# Varying an antibody Fv against an ASCH domain protein

The binder covered a surface made mostly of loops on an ASCH domain-containing protein from Gammaproteobacteria. This patch mixed aromatic side chains with lysines and small polar residues.

Target sequence: MIINGIEITKGLIVDKPWIDLILNGEKTWEMRTYSTKYRGQFALIEKGTGLIVGVSTLVDALNPLLPNELMLFFEKHRVDYKSQPELLKWNTPWVLDQSHRVTPTKYKHKQGAVIWVNL

Starting antibody Fv: VH: EVQLVQSGAEVKKPGSSVKVSCKASGYDFAEYVIHWVRQAPGQGLEWIGEILVHKSQTKYNQKFKDRATLTVDKSTSTAYMELSSLRSEDTAVYYCARSDILKEPIAFDVWGQGTLVTVSS VL: DIQMTQSPSSVSASVGDRVTITCKASQSIGKYLAWYQQKPGKSPKLLIYKTGYRASGVPSRFSDSGSGTDFTLTISSLQPEDFATYFCQQDSSWPLTFGGGTKVEIK

This is the structural model for those sequences.
Amino acid sequence: MIINGIEITKGLIVDKPWIDLILNGEKTWEMRTYSTKYRGQFALIEKGTGLIVGVSTLVDALNPLLPNELMLFFEKHRVDYKSQPELLKWNTPWVLDQSHRVTPTKYKHKQGAVIWVNL
Amino acid sequence: EVQLVQSGAEVKKPGSSVKVSCKASGYDFAEYVIHWVRQAPGQGLEWIGEILVHKSQTKYNQKFKDRATLTVDKSTSTAYMELSSLRSEDTAVYYCARSDILKEPIAFDVWGQGTLVTVSS
Amino acid sequence: DIQMTQSPSSVSASVGDRVTITCKASQSIGKYLAWYQQKPGKSPKLLIYKTGYRASGVPSRFSDSGSGTDFTLTISSLQPEDFATYFCQQDSSWPLTFGGGTKVEIK
């Protein structure tokens, strides 16, 4: 799929408010359960809309953090683990760069391609 | 076609070990987690553990931590579960299943056909 | 470990009936619950994940609801192929745990 002249084959579904924080450059760590070998550009899909609203770049995946380490890095991940301890499984930072908004675009789910990740 | 194909049924004596294979095809094996789940006859499902394929990183249910070993061979797209010190209560169907590292929550979208392991004295 | 309690353990129903199955977690799991269908002699099949997301190819008669500790799976109009055992599974924390199952049988 081509978005703003860039071929994008992967998408990540992110809920509000975190998707807006990523798009504004305020949240640079997307917290996940597992590491990934993937590096490169991906579409940001706003949960519940079926729309691609931005693009970001996955530049690194860090080792899982302990709960006390997660508390030190709120300014990067923007997850309030104290109020939502069920999210502590999201302990693996995916480091993002060059996040930006695009004109909202519907996307097609292709069998065999990874287009989105559930939160 | 995405598939997980498991090795055949096994009959084992108490105290021995079993190693079940799970061959993946039709998808990028390295971008998934392989889980192992068992089901004793007439009973529910029990999670044994998981392995993150690209890092060979494991997590185990504490119940099995001293007896279960999960491995992968990326060159053959095959996952393995070895269970040692078998007991009669280990008689079950053993399943491999995958979950996508990009999708959360963890849900098992493709399962192997199951491998019956019978432990009898 | 998070305990998952399903009820009922079995239900007898007719084609066309509305069937509701409940699953209760011993602590809050947010919406991190999945539902599986298992037919005799077969491996489980994913129906719904993250409460509200149907897996590909799953008919719209299957729906779920809930958050926190109390969850339901609903089959709005039972079909002959729906006679099976249903399991819930939490993925809020390790170890991943399943409910005991609910067998849906022909009345």

Binder residues are labelled HC (heavy chain) or LC (light chain), and unlabelled residues belong to the target. Numbering is sequential along each chain. Structures and effects alike were computed rather than measured, with each outcome drawn from comparing scores of predicted interfaces.

At the start, all three HC loops gathered around target Tyr34, while LC Tyr32, LC Asp91 and LC Trp94 met target Lys89. Each mutant was built on, and compared with, the best design so far, called the parent sequence.

## 1. HC A30D and LC Y53D

Together, HC A30D and LC Y53D were predicted to be advantageous. In CDR-H1, the alanine had only grazed target Lys37, whereas aspartate formed a salt bridge with it. In CDR-L2, the tyrosine's packing against Lys47 gave way to no stable contact. HC Glu104 also gained a salt bridge to Lys89. Charge pairing plausibly helped, although neither substitution was tested alone. Both were carried forward.

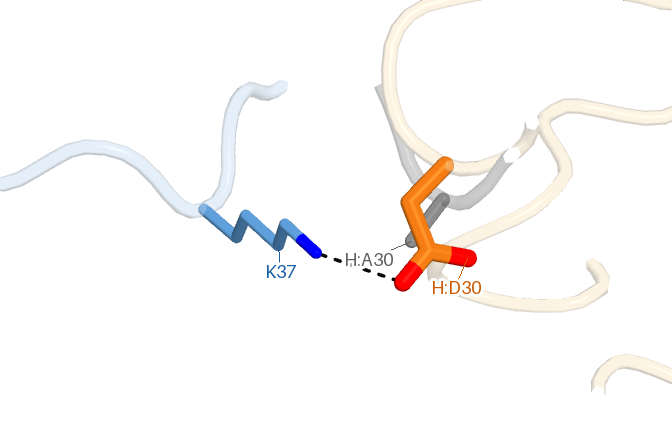
HC A30D beside target Lys37, with the old side chain gray, the new one orange and the target blue. In every panel, a dashed line is a polar contact in that particular model; the text counts only contacts that most of the models share.

## 2. LC S92A

LC S92A was predicted to be tolerated, scoring about level with the parent sequence. This CDR-L3 serine had brushed target Glu86 and Lys89, and alanine rested against Glu86. The hydroxyl apparently contributed little here, and the substitution was not kept.

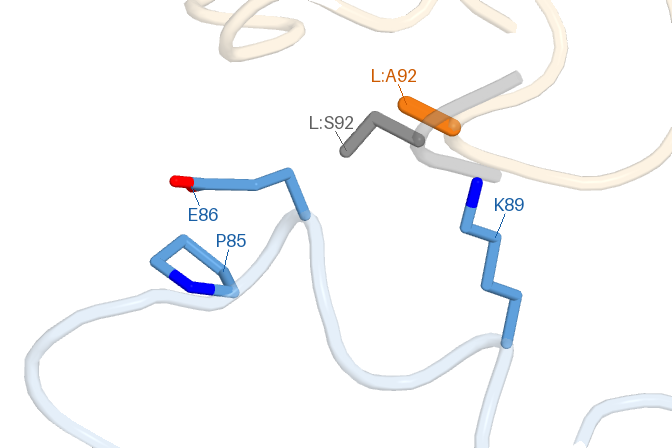
LC S92A with target Pro85, Glu86 and Lys89.

## 3. HC K55H

The HC K55H mutant scored far below the parent sequence. The CDR-H2 lysine had donated a hydrogen bond to target Asn63. The shorter histidine may lack that reach, but the mutant could not be placed reliably on the target, leaving the cause uncertain. Lysine stayed.

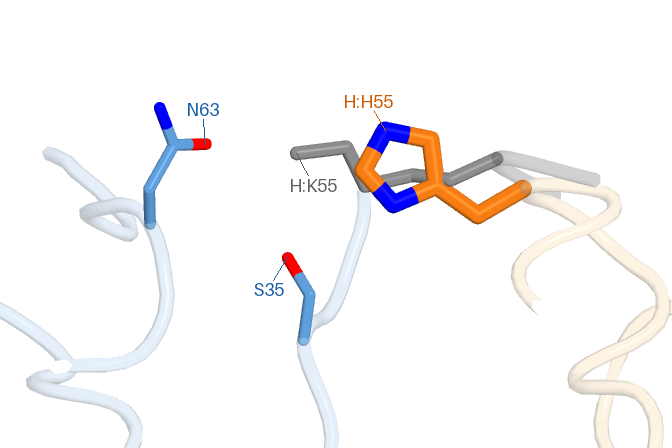
HC K55H with target Ser35 and Asn63.

## 4. HC V33D and HC L102M

Combining HC V33D with HC L102M was predicted to be severely damaging. The CDR-H1 valine had lain against target Tyr34, while the CDR-H3 leucine had touched target Trp94 and Trp116 and hydrogen-bonded to Arg32 through its backbone. No dependable binding arrangement emerged for the mutant, which was dropped. Burying a charge beside Tyr34 could be costly, but the two effects could not be separated.

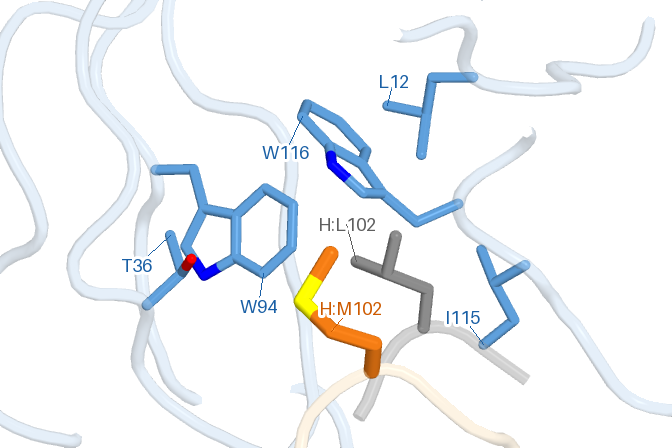
HC L102M with target Leu12, Thr36, Trp94, Ile115 and Trp116.

## 5. HC L102N

Predicted affinity was higher with HC L102N. Asparagine gave up the leucine's contacts with target Arg32 and Trp94 but still lay against Trp116. It also hydrogen-bonded to the Trp116 backbone, and its own backbone paired with that of Ile115. Elsewhere, HC Glu31 gained a salt bridge to Lys37 and HC Gln57 reached Pro64, while HC Ile101 left Thr36. A small polar residue seemed to suit this accessible stretch of target backbone, and it joined the parent sequence.

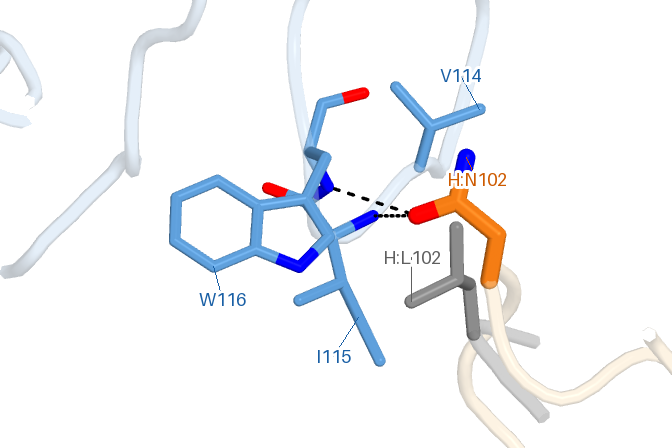
HC L102N with target Val114, Ile115 and Trp116, the old binder overlaid on the new pose.

## 6. HC H54F

HC H54F scored far above the parent sequence and was adopted. The CDR-H2 histidine had rested on target Ser35 and Lys37, and phenylalanine covered both plus Thr36. Its larger, nonpolar ring probably fitted better along this loop and the hydrocarbon stem of the lysine.

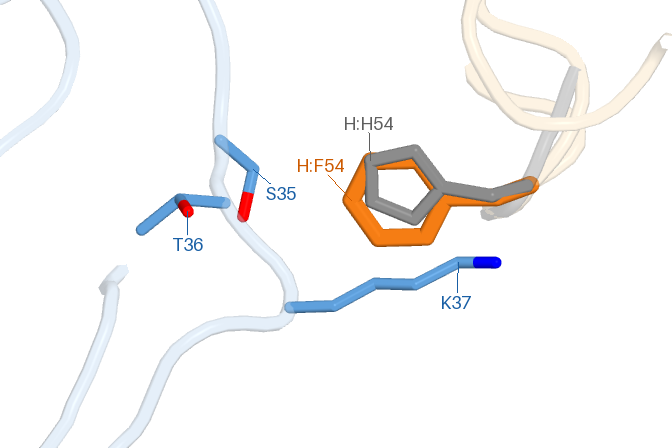
HC H54F with target Ser35, Thr36 and Lys37.

## 7. LC G30Y

LC G30Y left predicted affinity essentially unchanged. The CDR-L1 glycine had been in marginal contact with target Glu86, and tyrosine found no consistent partner. The added ring seemed to offer nothing at this edge of the interface, so glycine remained.

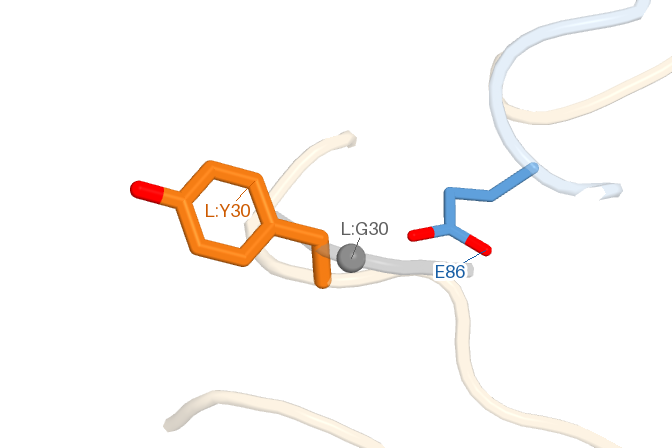
LC G30Y with target Glu86.

## 8. LC S92A

Tried on the updated parent sequence, LC S92A again scored about the same. By now the serine both touched target Glu86 and hydrogen-bonded to its backbone. Alanine kept the packing and made a backbone-to-backbone hydrogen bond with Lys89 instead. The exchange appeared even and was not carried forward.

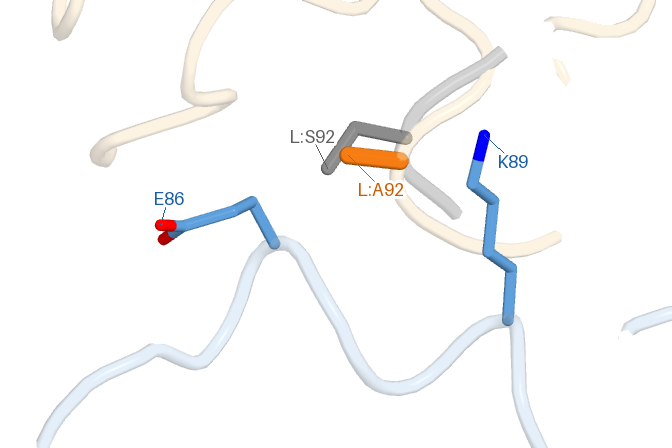
LC S92A with target Glu86 and Lys89.

## 9. HC K103R

HC K103R was far inferior by the score and was discarded. The CDR-H3 lysine had only skimmed target Ala113 and Ile115, whereas arginine hydrogen-bonded to the Gly112 backbone. Next door, HC Asn102 traded its backbone bond with Ile115 for one with Arg32. HC Ile101 regained Thr36, but HC Glu31 lost its salt bridge to Lys37 and HC Gln57 left Pro64. Although the charge was conserved, accommodating the bulkier group may have disturbed more valuable contacts.

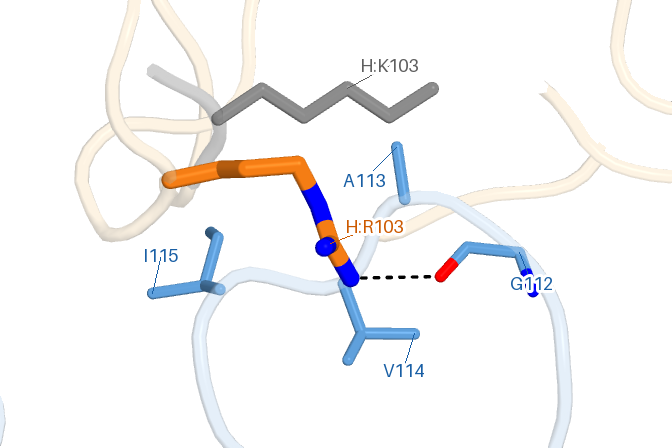
HC K103R with target Gly112, Ala113, Val114 and Ile115.

## 10. HC V33Y

With HC V33Y, predicted affinity was much lower. Tyrosine touched target Tyr34 as valine had, but HC Leu52 lost its hold on that ring. The packing of HC Asn102 against Ile115 and the salt bridge from HC Glu104 to Lys89 also disappeared. The large side chain probably crowded the site, and valine was retained.

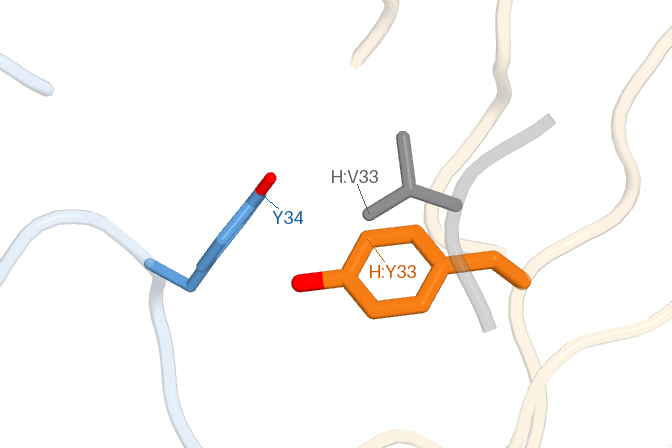
HC V33Y with target Tyr34.

## 11. HC E50M

HC E50M was predicted to be damaging and was set aside. The CDR-H2 glutamate had both pressed against target Tyr34 and hydrogen-bonded to it, while methionine preserved only the packing. HC Glu104 also lost its salt bridge to Lys89, and LC Lys50 came near the similarly charged Lys47. The result suggested that the tyrosine hydroxyl needed a good acceptor.

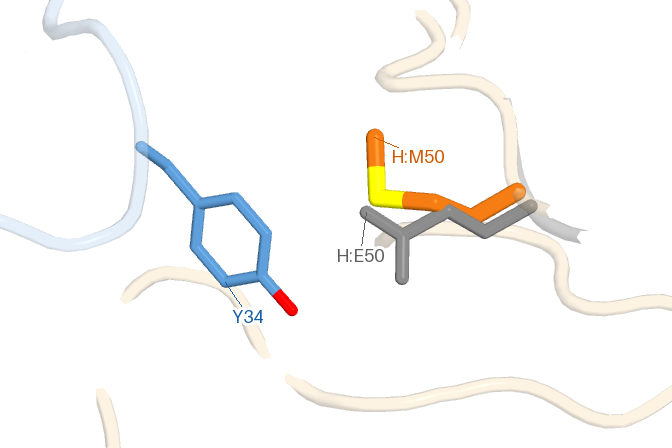
HC E50M with target Tyr34.

## 12. HC L52H and LC S28R

The mutant carrying HC L52H and LC S28R scored far below the parent sequence. In CDR-H2, histidine kept the leucine's contact with target Tyr34, touched Ser35 and hydrogen-bonded to its backbone. In CDR-L1, where serine had hardly reached Glu86, arginine formed a salt bridge with it and bonded to the Ser83 backbone.

However, the binder shifted on the target. HC Asp28 took over the Lys37 salt bridge from HC Glu31, HC Phe54 left Ser35, and HC Lys55 lost Asn63. The new contacts apparently did not repay this rearrangement. Neither substitution could be blamed individually, and neither was kept.

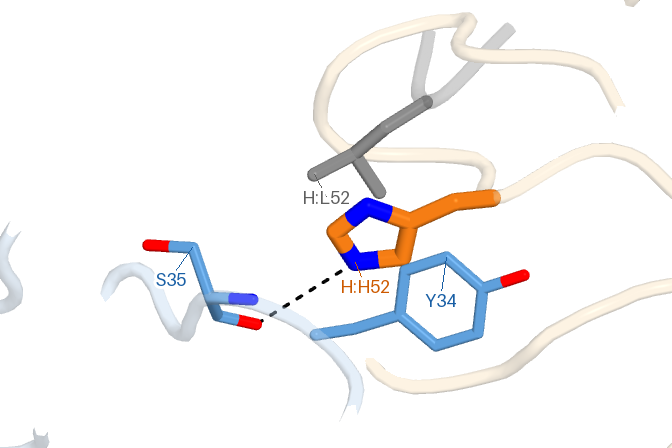
HC L52H with target Tyr34 and Ser35.

## 13. HC E50L

HC E50L was predicted to be strongly damaging. Leucine could not reproduce the glutamate's hydrogen bond to target Tyr34 and scarcely met the ring. HC Lys55 also lost its bond to Asn63, and HC Asn102 its packing against Ile115. Giving up both kinds of Tyr34 contact may explain why leucine fared worse than methionine. Glutamate stayed.

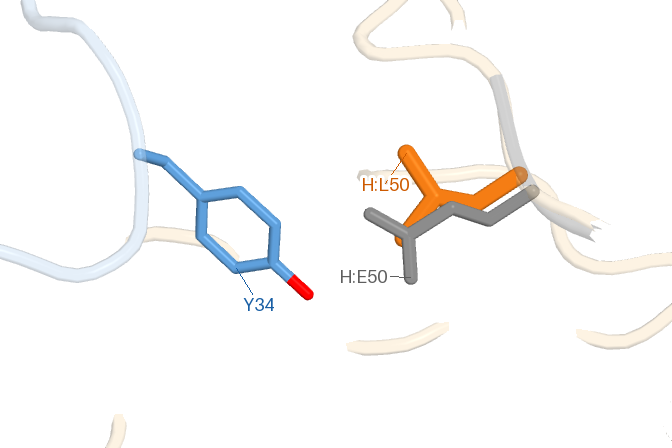
HC E50L with target Tyr34.

## 14. HC E104Y

Predicted affinity fell sharply with HC E104Y, which was not retained. The CDR-H3 glutamate had formed a salt bridge with target Lys89 and a hydrogen bond with Trp90. Tyrosine instead lay against Arg32, Thr33 and Trp90 and bonded to the Thr33 backbone. Some packing was gained elsewhere, but the hydrogen bonds to Asn63 and Ile115 and the Pro64 contact were lost. Aromatic bulk seemed a poor replacement for negative charge beside Lys89.

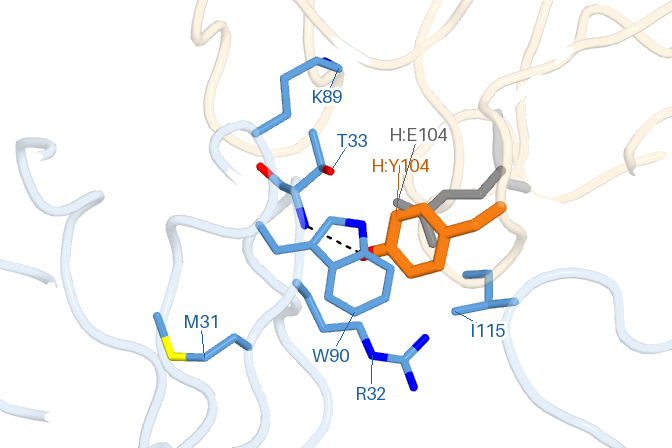
HC E104Y with target Met31, Arg32, Thr33, Lys89, Trp90 and Ile115.

## 15. HC E50F

HC E50F was inferior by the score, so the parent sequence stood. Phenylalanine contacted target Tyr34 without the glutamate's hydrogen bond. HC Ile106 gained Thr33, but HC Leu52 left Tyr34, HC Lys55 lost Asn63, and HC Asn102 no longer packed against Ile115. Every nonpolar replacement at this position removed the bond to Tyr34, making that a likely shared cost.

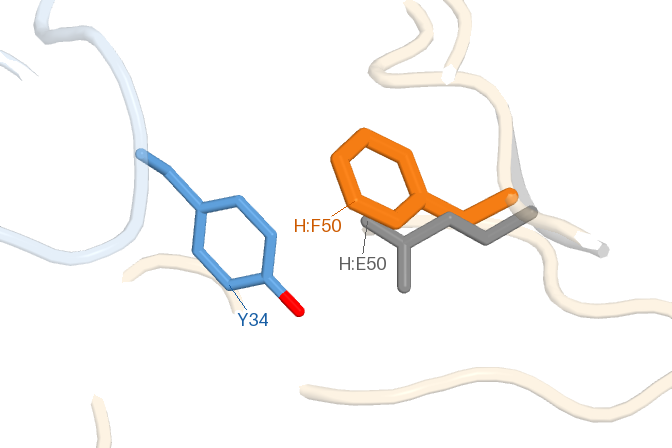
HC E50F with target Tyr34.

## 16. HC Q57W and HC I101F

The pair HC Q57W and HC I101F scored below the parent sequence and was dropped. In CDR-H2, tryptophan extended the glutamine's contact with target Pro64 to Ser35 and Asn63. In CDR-H3, phenylalanine settled against Tyr34, which isoleucine had only grazed. HC Lys103 gained contact with Val114, but HC Lys55 lost its bond to Asn63. That loss may have outweighed the extra packing, though neither substitution was isolated.

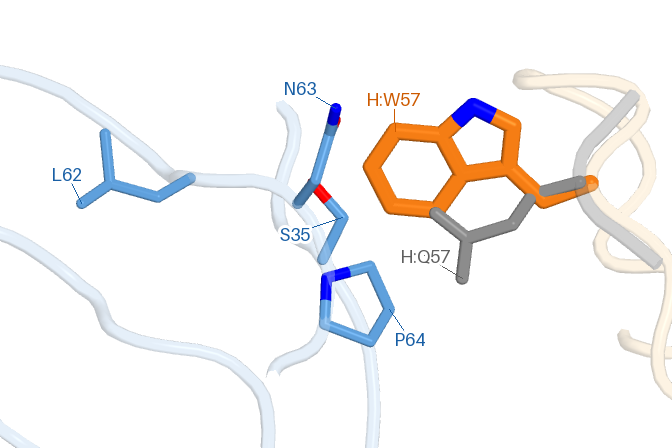
HC Q57W with target Ser35, Leu62, Asn63 and Pro64.

## The resulting design

The best design was mutant 6, which carried HC A30D, HC H54F, HC L102N and LC Y53D. It scored far above the start, and its interface was predicted with confidence.

Final sequence: VH: EVQLVQSGAEVKKPGSSVKVSCKASGYDFDEYVIHWVRQAPGQGLEWIGEILVFKSQTKYNQKFKDRATLTVDKSTSTAYMELSSLRSEDTAVYYCARSDINKEPIAFDVWGQGTLVTVSS VL: DIQMTQSPSSVSASVGDRVTITCKASQSIGKYLAWYQQKPGKSPKLLIYKTGDRASGVPSRFSDSGSGTDFTLTISSLQPEDFATYFCQQDSSWPLTFGGGTKVEIK

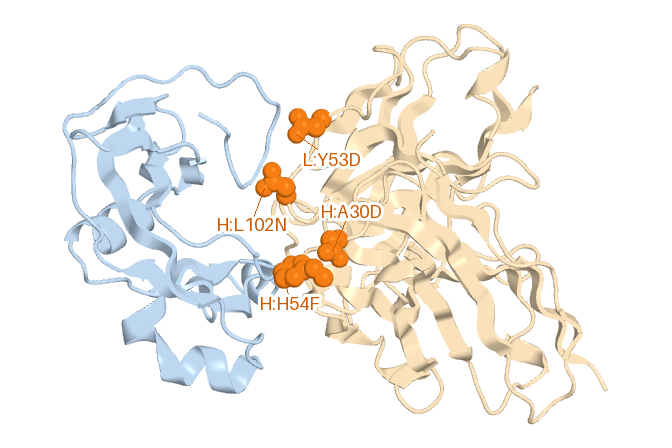
The final complex, with the target pale blue, the binder pale orange and side chains that differ from the start as orange spheres.

## What this target wanted from a binder

The predictions favored a close fit around target Tyr34, with aliphatic packing from HC Val33, HC Leu52 and HC Ile106 and a hydrogen-bond acceptor at HC Glu50. They also favored acidic partners for the lysines on either side: HC Asp30 and HC Glu31 for Lys37, and HC Glu104 and LC Asp91 for Lys89.

The clearest individual gains came from a nonpolar ring, HC Phe54, over Ser35 to Lys37, and a small amide, HC Asn102, against the backbone of Ile115 and Trp116. The long donor side chain of HC Lys55 also appeared worth preserving, since its bond to Asn63 vanished in several inferior mutants. LC positions 30 and 92 accepted the substitutions tried without benefit.

The predictions argued against nonpolar residues at HC position 50, tyrosine at HC positions 33 and 104, histidine at HC position 55 and arginine at HC position 103. Larger side chains that added local contacts tended to score lower when established hydrogen bonds and salt bridges were lost elsewhere.